User: Which surface does this 65-residue minibinder cover on its target, a UBC core domain-containing protein from the Asgard group?

Target: MSWEEGKELFKNHIADIIVRQSYKEWKLIDENDLTKGMYSTTTWRDGKTRVTEMTFNAGYPEMPPIIKVIPKPNNPCFDSEGYLHFAEFKSKLVWNRYKDHLNPLIYLIDELYSKYGLDLFFDLD

Starting binder: LPRRYRGLSRVYIRAVDVLVKRYVESGESEESIVRYVVFPAPPEKKRAVAFLVRDLIRKYRRELQ

The two are predicted to dock like this:
């Protein structure tokens, strides 16, 4: 699948989230460009408020969207820029389960917050 | 924006536009597109969304000719 096809598919998946009003706490990063993706502001279980960004990844849909958390959690699953590296935490398994669905982003969001508890990545300090 | 879309945000209209384009290009019936897009809308906005969806179906069907 070409980069342009993957970007168009990502845009369609974002549009579907907006129309279905799924996960209403998610907002567009850029109202004029759906391909930029979405963000959500949540209070994590450690009591800290963080912004999670979900953005287009050039390998989409074979690769999951890029996940970044701001401010970065002090946790080995996040790099120095706040990017979540799911390789050690099941991101590939979660994505491979859902990547062929009509809108895999909805299932990824549910898995991240409901089953794997992204907010369980506390600051270790 | 047409007055019949009153109450719909620009972001929402753009999202509906994207979806209707995809569904029309995929050969979905008007009944199915209305069900997929209008049904999730809040009750007070369903009429406006229905106008929008039907206008977009006509637009994109014309573009496929």
């Amino acid at each position: 699948m070409s980069w342009e096809e993957g970007k168009e598919l990502f845009k369609n998946h974002i549009a579907d989230i907006i129309v279905r009003q799924s996960y209403k706490e998610w907002k567009l990063i850029d109202e004029n460009d759906l391909t930029k993706g979405m963000y959500s502001t949540t209070t994590w279980r450690d009591g800290k408020t963080r912004v999670t960004e979900m953005t287009f990844n050039a390998g989409y849909p074979e690769m999951p969207p890029i996940i970044k958390v701001i401010p970065k959690p002090n946790n080995p699953c996040f790099d120095s820029e706040g990017y979540l590296h799911f390789a050690e935490f099941k991101s590939k398994l979660v994505w491979n389960r859902y990547k062929d669905h009509l809108n895999p982003l909805i299932y990824l969001i549910d898995e991240l917050y409901s089953k794997y508890g992204l907010d369980l990545f506390f600051d270790l300090d | 924006l047409p007055r019949r879309y009153r109450g719909l945000s620009r972001v929402y209209i753009r999202a509906v536009d994207v979806l209707v384009k995809r569904y029309v290009e995929s050969g979905e019936s008007e009944e199915s597109i209305v069900r997929y897009v209008v049904f999730p809308a809040p009750p007070e906005k369903k009429r406006a969304v229905a106008f929008l969806v039907r206008d977009l179906i006509r637009k994109y069907r014309r573009e496929l000719q």

Model: It covers a mostly helical patch where target A15, I18 and V19 form a hydrophobic centre, bordered by polar K11, N12, D16, R20, Q21 and E31. The binder's first helix supplies most contacts, while its second helix and a loop reach target R20 and Q21. All structures and binding changes here are computed, not measured. Each mutant carries replacements in the binder and is compared with the template, the best design so far.

User: Is V18I+K21R expected to increase affinity?

Model: Yes, an increase is expected, and this mutant becomes the template. Binder I18 lies against target K11, N12 and A15, as valine does, while neither side chain at 21 holds a steady contact. Isoleucine's extra carbon may fill the site better, but neither replacement can be credited from this pair alone.

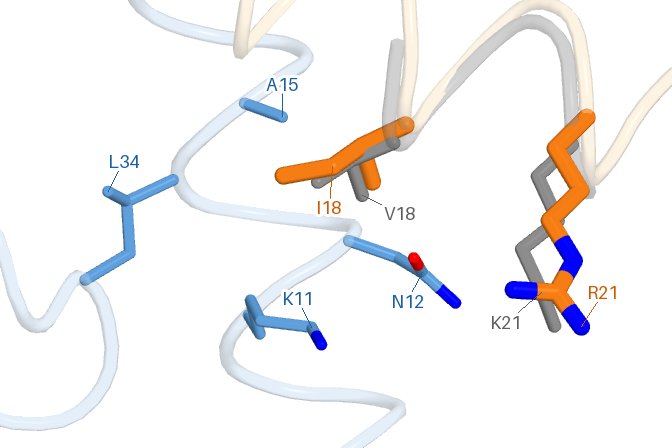
V18I+K21R near target K11, N12 and A15, with old side chains gray, new ones orange and target residues blue. In every panel, a dashed line is a polar contact in that particular model; only those that persist from model to model count as bonds in the text.

User: True or false: L19K weakens predicted binding.

Model: True, it is predicted to become far weaker. Binder L19 rests on target A15, D16 and V19, whereas the lysine mutant has no reliable placement. Although target D16 offers an opposite charge, burying lysine beside nonpolar residues probably costs too much.

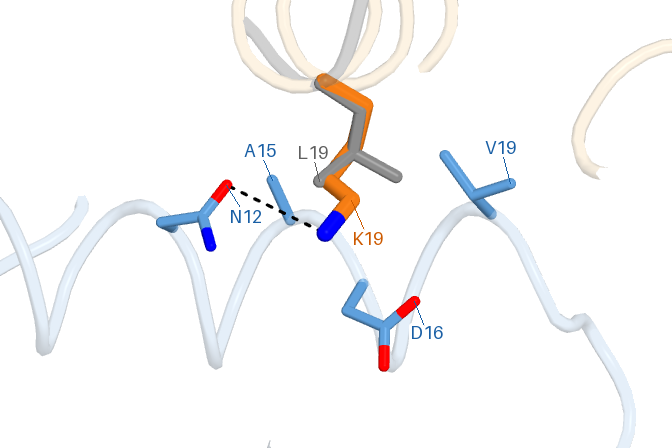
L19K with target N12, A15, D16 and V19.

User: Which direction does modelled binding move with V37F?

Model: Sharply downward in the prediction. Binder V37, on the second helix, only grazes target V19. Phenylalanine presses against it, and contacts appear from binder V11 to target I18 and binder Y36 to target D16, the latter a hydrogen bond. However, binder P40 leaves target R20, suggesting that the ring shifts the helix.

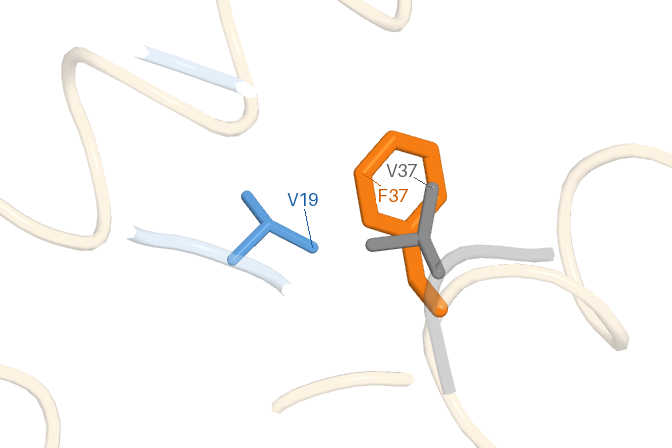
V37F beside target V19.

User: Does A15N+V37I make a better or a worse binder in the prediction?

Model: A much worse one is expected. In the template, binder A15 nestles against target A15 and I18, and binder V37 skims target V19; the mutant cannot be placed with confidence. Asparagine may be too large and polar for that spot, though its effect is not separated from the isoleucine's.

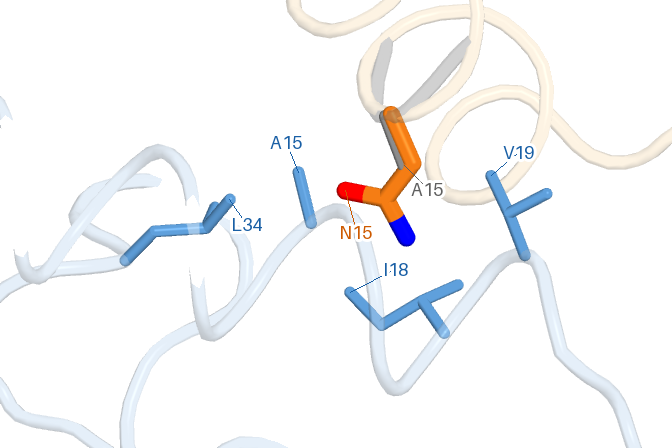
A15N laid onto the template's pose, with target A15, I18, V19 and L34.

User: Is predicted binding lost with L19H?

Model: Yes, computed binding declines steeply. Leucine's contacts with target A15, D16 and V19 give way to an uncertain arrangement. A flat, polar ring seems no better suited than lysine to this largely nonpolar site.

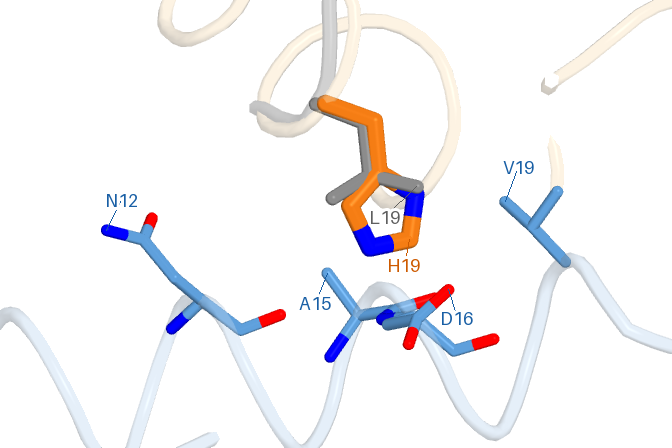
L19H laid onto the template's pose, with target N12, A15, D16 and V19.

User: What does R22S do to the computed strength of the complex?

Model: It is predicted to strengthen it, so R22S joins the template. Binder R22, on the first helix, leans on target N12, while serine only brushes it. The contacts do not explain the gain, though a short polar group may be easier to accommodate than a long, charged one.

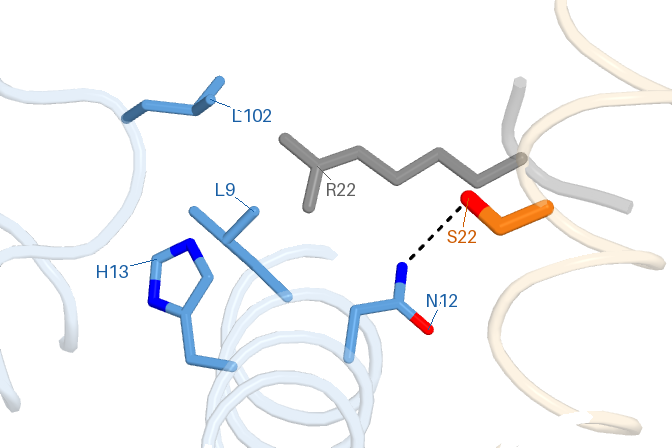
R22S with target L9, N12, H13 and L102.

User: Is A15G+L19Q expected to raise affinity?

Model: No, a large decrease is expected. Binder A15 and L19 together cover target A15, D16, I18 and V19, and without them no dependable complex emerges. Glycine removes a methyl group and tends to loosen helices, while glutamine adds polarity. Either could be responsible.

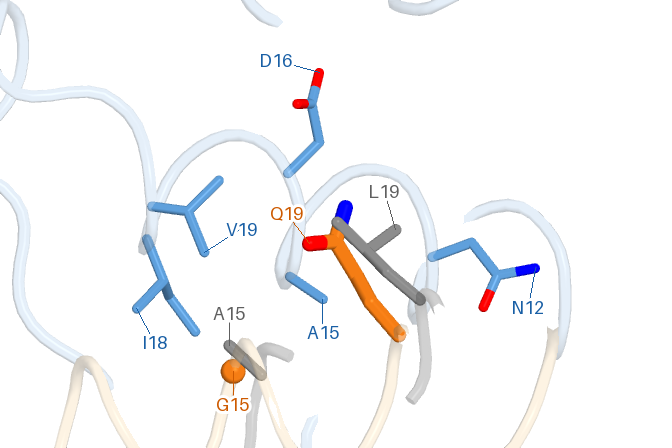
A15G+L19Q with target A15, D16, I18 and V19.

User: True or false: V37F weakens predicted binding now that the template carries S22.

Model: True, it is again predicted to be weaker. The ring turns a glancing contact with target V19 into a full one, but binder P40 loses target V19 and R20, and binder P42 loses target Q21. Bulk here apparently gains one contact at its neighbours' expense.

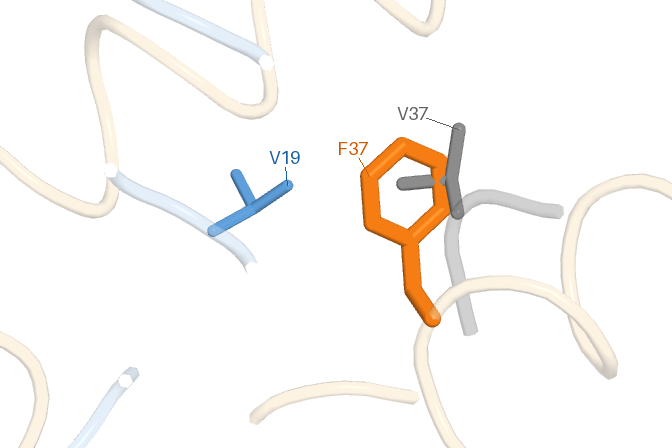
V37F next to target V19.

User: Which way does computed binding move with A15D?

Model: Far downward, according to the prediction. Alanine's fit against target A15 and I18 is replaced by no trustworthy binding geometry. Aspartate probably both crowds the site and brings a charge where water cannot easily reach it.

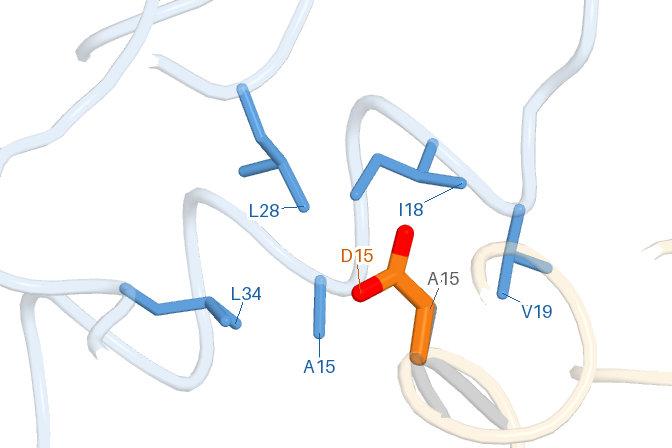
A15D laid onto the template's pose, with target A15, I18, V19, L28 and L34.

User: Is the binder predicted to be better or worse with V11K?

Model: Far worse, as modelled. Binder V11, on the first helix, sits against target E31, and the lysine mutant finds no convincing position. A salt bridge might look possible, but target I18 and L28 are nearby, so the site may prefer a compact nonpolar group.

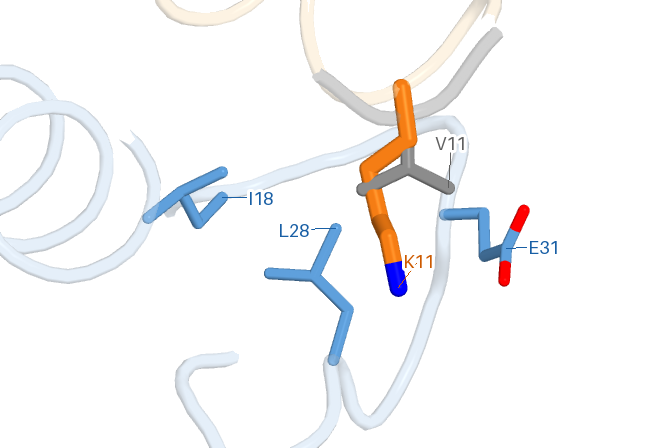
V11K with target I18, L28 and E31.

User: Is modelled binding lost with A41N?

Model: No, it is predicted to be preserved, and the template stays unchanged. Binder A41, in a loop, scarcely reaches target Q21, whereas asparagine hydrogen-bonds to it. Binder V37 also gains target V19, but binder P40 and P42 lose target V19 and Q21, respectively. These changes may cancel.

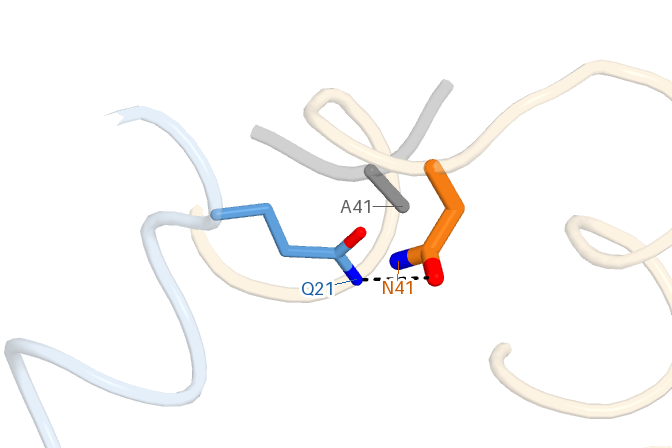
A41N beside target Q21.

User: What does Y12Q do to the predicted strength of the complex?

Model: It weakens the modelled complex. Binder Y12, on the first helix, lies against target V19. Glutamine keeps no steady contact, and binder V11 also loses target E31. The aromatic ring probably supplies a broad packing surface that a flexible amide lacks.

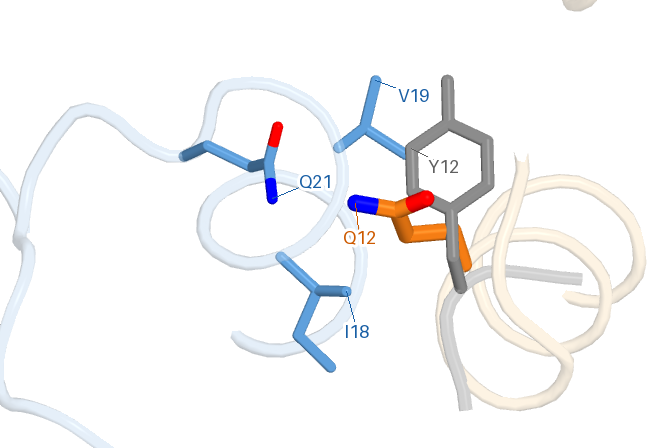
Y12Q with target I18, V19 and Q21.

User: Is higher affinity expected from V11A+R14L?

Model: No, a decrease is expected. Binder A11 still meets target E31, but position 14 trades a hydrogen bond to that residue's backbone for nonpolar contact with target L34. Binder P40 also loses target V19. The smaller side chain at 11, the leucine at 14 or both could account for the drop.

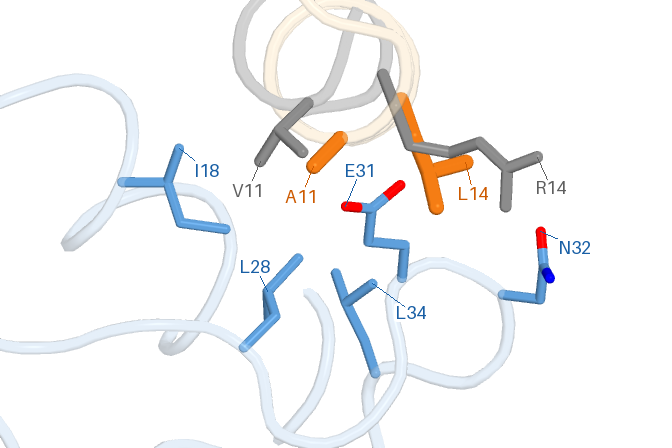
V11A+R14L with target I18, L28, E31, N32 and L34.

User: True or false: A41R makes a weaker binder in the prediction.

Model: True, a much weaker one is expected. Where alanine just skims target Q21, arginine lies against target V19 and hydrogen-bonds to its backbone. Binder P40 meanwhile loses target V19 and R20. The long side chain seems to displace packing worth more than its new bond.

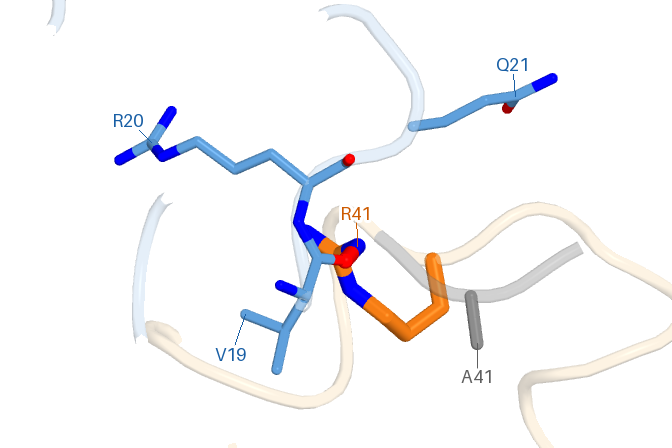
A41R with target V19, R20 and Q21.

User: Which direction does predicted binding take with P40H?

Model: Upward, as computed, and P40H enters the template. Proline touches target V19 and R20; histidine keeps R20, while binder V37 takes up V19. Binder L19 loses target A15. Removing a rigid proline may let the second helix settle more favorably without giving up target R20.

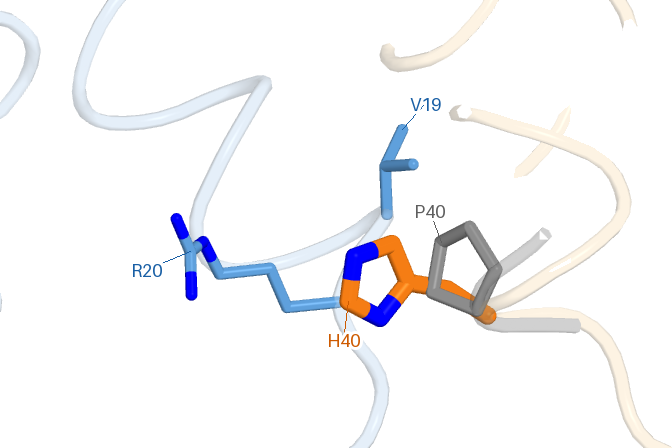
P40H with target V19 and R20.

User: Does the reversal I18V give a better or a worse predicted binder?

Model: Neither; predicted binding stays comparable, and the template keeps I18. Both side chains contact target N12 and A15. Valine adds target K11, and binder R14 gains target L34. Either branched residue appears adequate here, which cautions against crediting isoleucine alone for the gain with V18I+K21R.

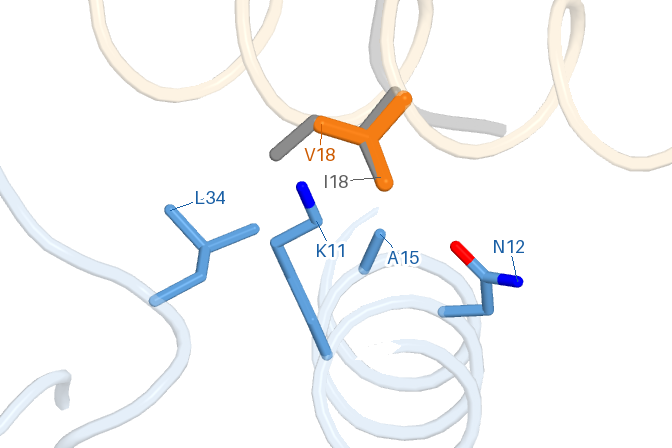
I18V with target K11, N12, A15 and L34.

User: Is computed binding lost with L19I?

Model: No, it is expected to hold, and the template retains leucine. Isoleucine keeps the contacts with target D16 and V19 and adds target A15, while binder R14 picks up target N32. Set beside lysine and histidine, this suggests that hydrophobic character matters more than exact branching.

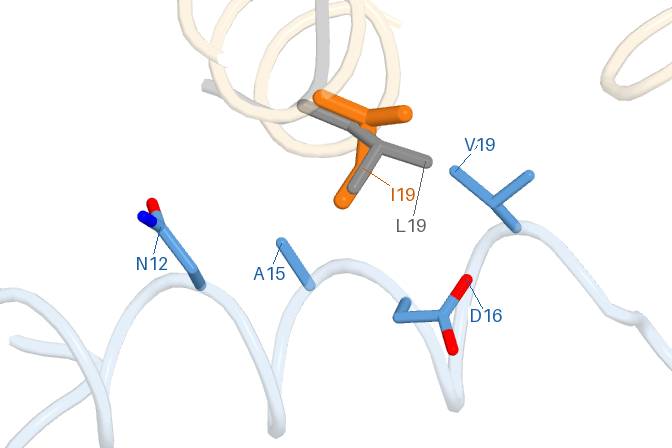
L19I with target N12, A15, D16 and V19.

User: What does V37F+H40F do to the modelled strength of the complex?

Model: Nothing notable is predicted, so neither replacement is kept. Position 37 still contacts target V19, and position 40 target R20. Binder V11, Y12 and L19 gain target I18, V19 and N12, respectively, without evident benefit. Unlike the earlier V37F mutants, this one holds on to target R20, which may be why the ring is tolerated.

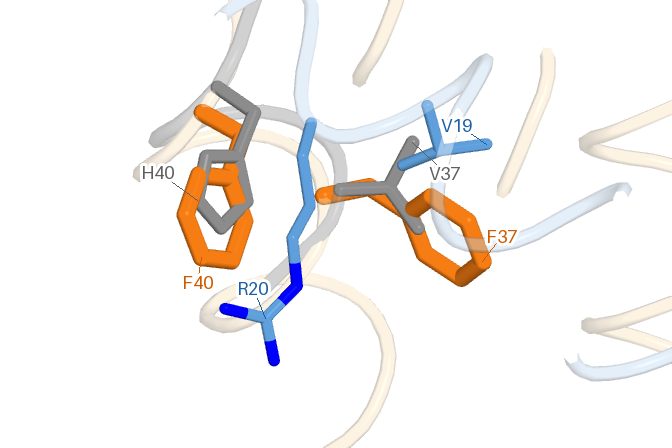
V37F+H40F with target V19 and R20.

User: Is R14A expected to increase affinity?

Model: No change is expected, and the template stands. Here binder R14 only grazes target E31 and N32. Alanine makes no lasting contact, while binder I18 gains target K11. With its earlier hydrogen bond already absent, the arginine seems to contribute little.

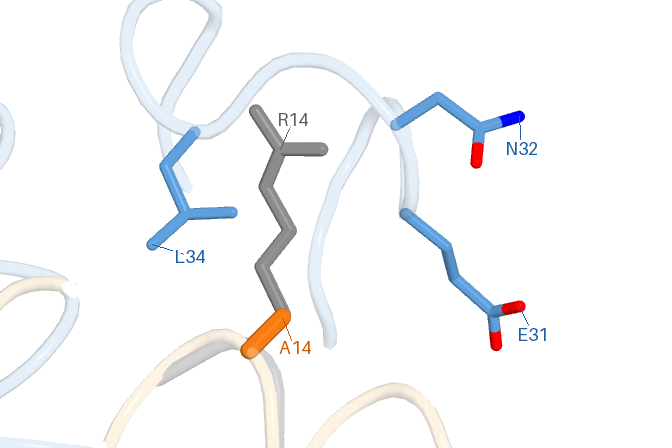
R14A with target E31, N32 and L34.

User: Which design is best overall?

Model: The one carrying V18I+K21R+R22S+P40H, which is predicted to bind far better than the start and has a confidently modelled interface.

Final binder: LPRRYRGLSRVYIRAVDILVRSYVESGESEESIVRYVVFHAPPEKKRAVAFLVRDLIRKYRRELQ

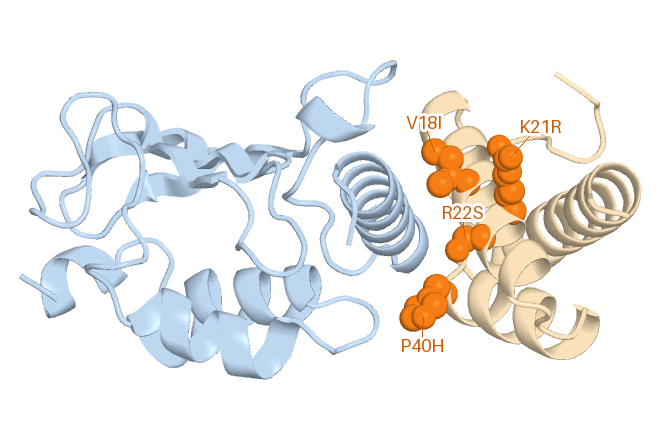
The whole final complex, with the target pale blue, the binder pale orange and side chains that differ from the start as orange spheres.

User: What does this target want from a binder?

Model: The predictions favor a nonpolar face on the first helix: alanine at 15 against target A15 and I18, leucine or isoleucine at 19 against target D16 and V19, and isoleucine or valine at 18 against target N12 and A15. Beside these, they favor valine at 11 and tyrosine at 12, which meet target E31 and Q21 in the final model. Serine suits position 22, where it ends up hydrogen-bonding to target N12, while binder R14 appears dispensable in that design.

On the second helix, binder Y36 hydrogen-bonds to target D16 and R20, although no mutant tests it. The favored pairing is valine at 37 on target V19 with histidine at 40 on target R20.

The predictions argue against charged or polar side chains at binder positions 11, 15 and 19, and against exchanging the ring at 12 for glutamine. They also disfavor added bulk at 37 or 41 when it costs position 40 its contact with target R20, even if new contacts form.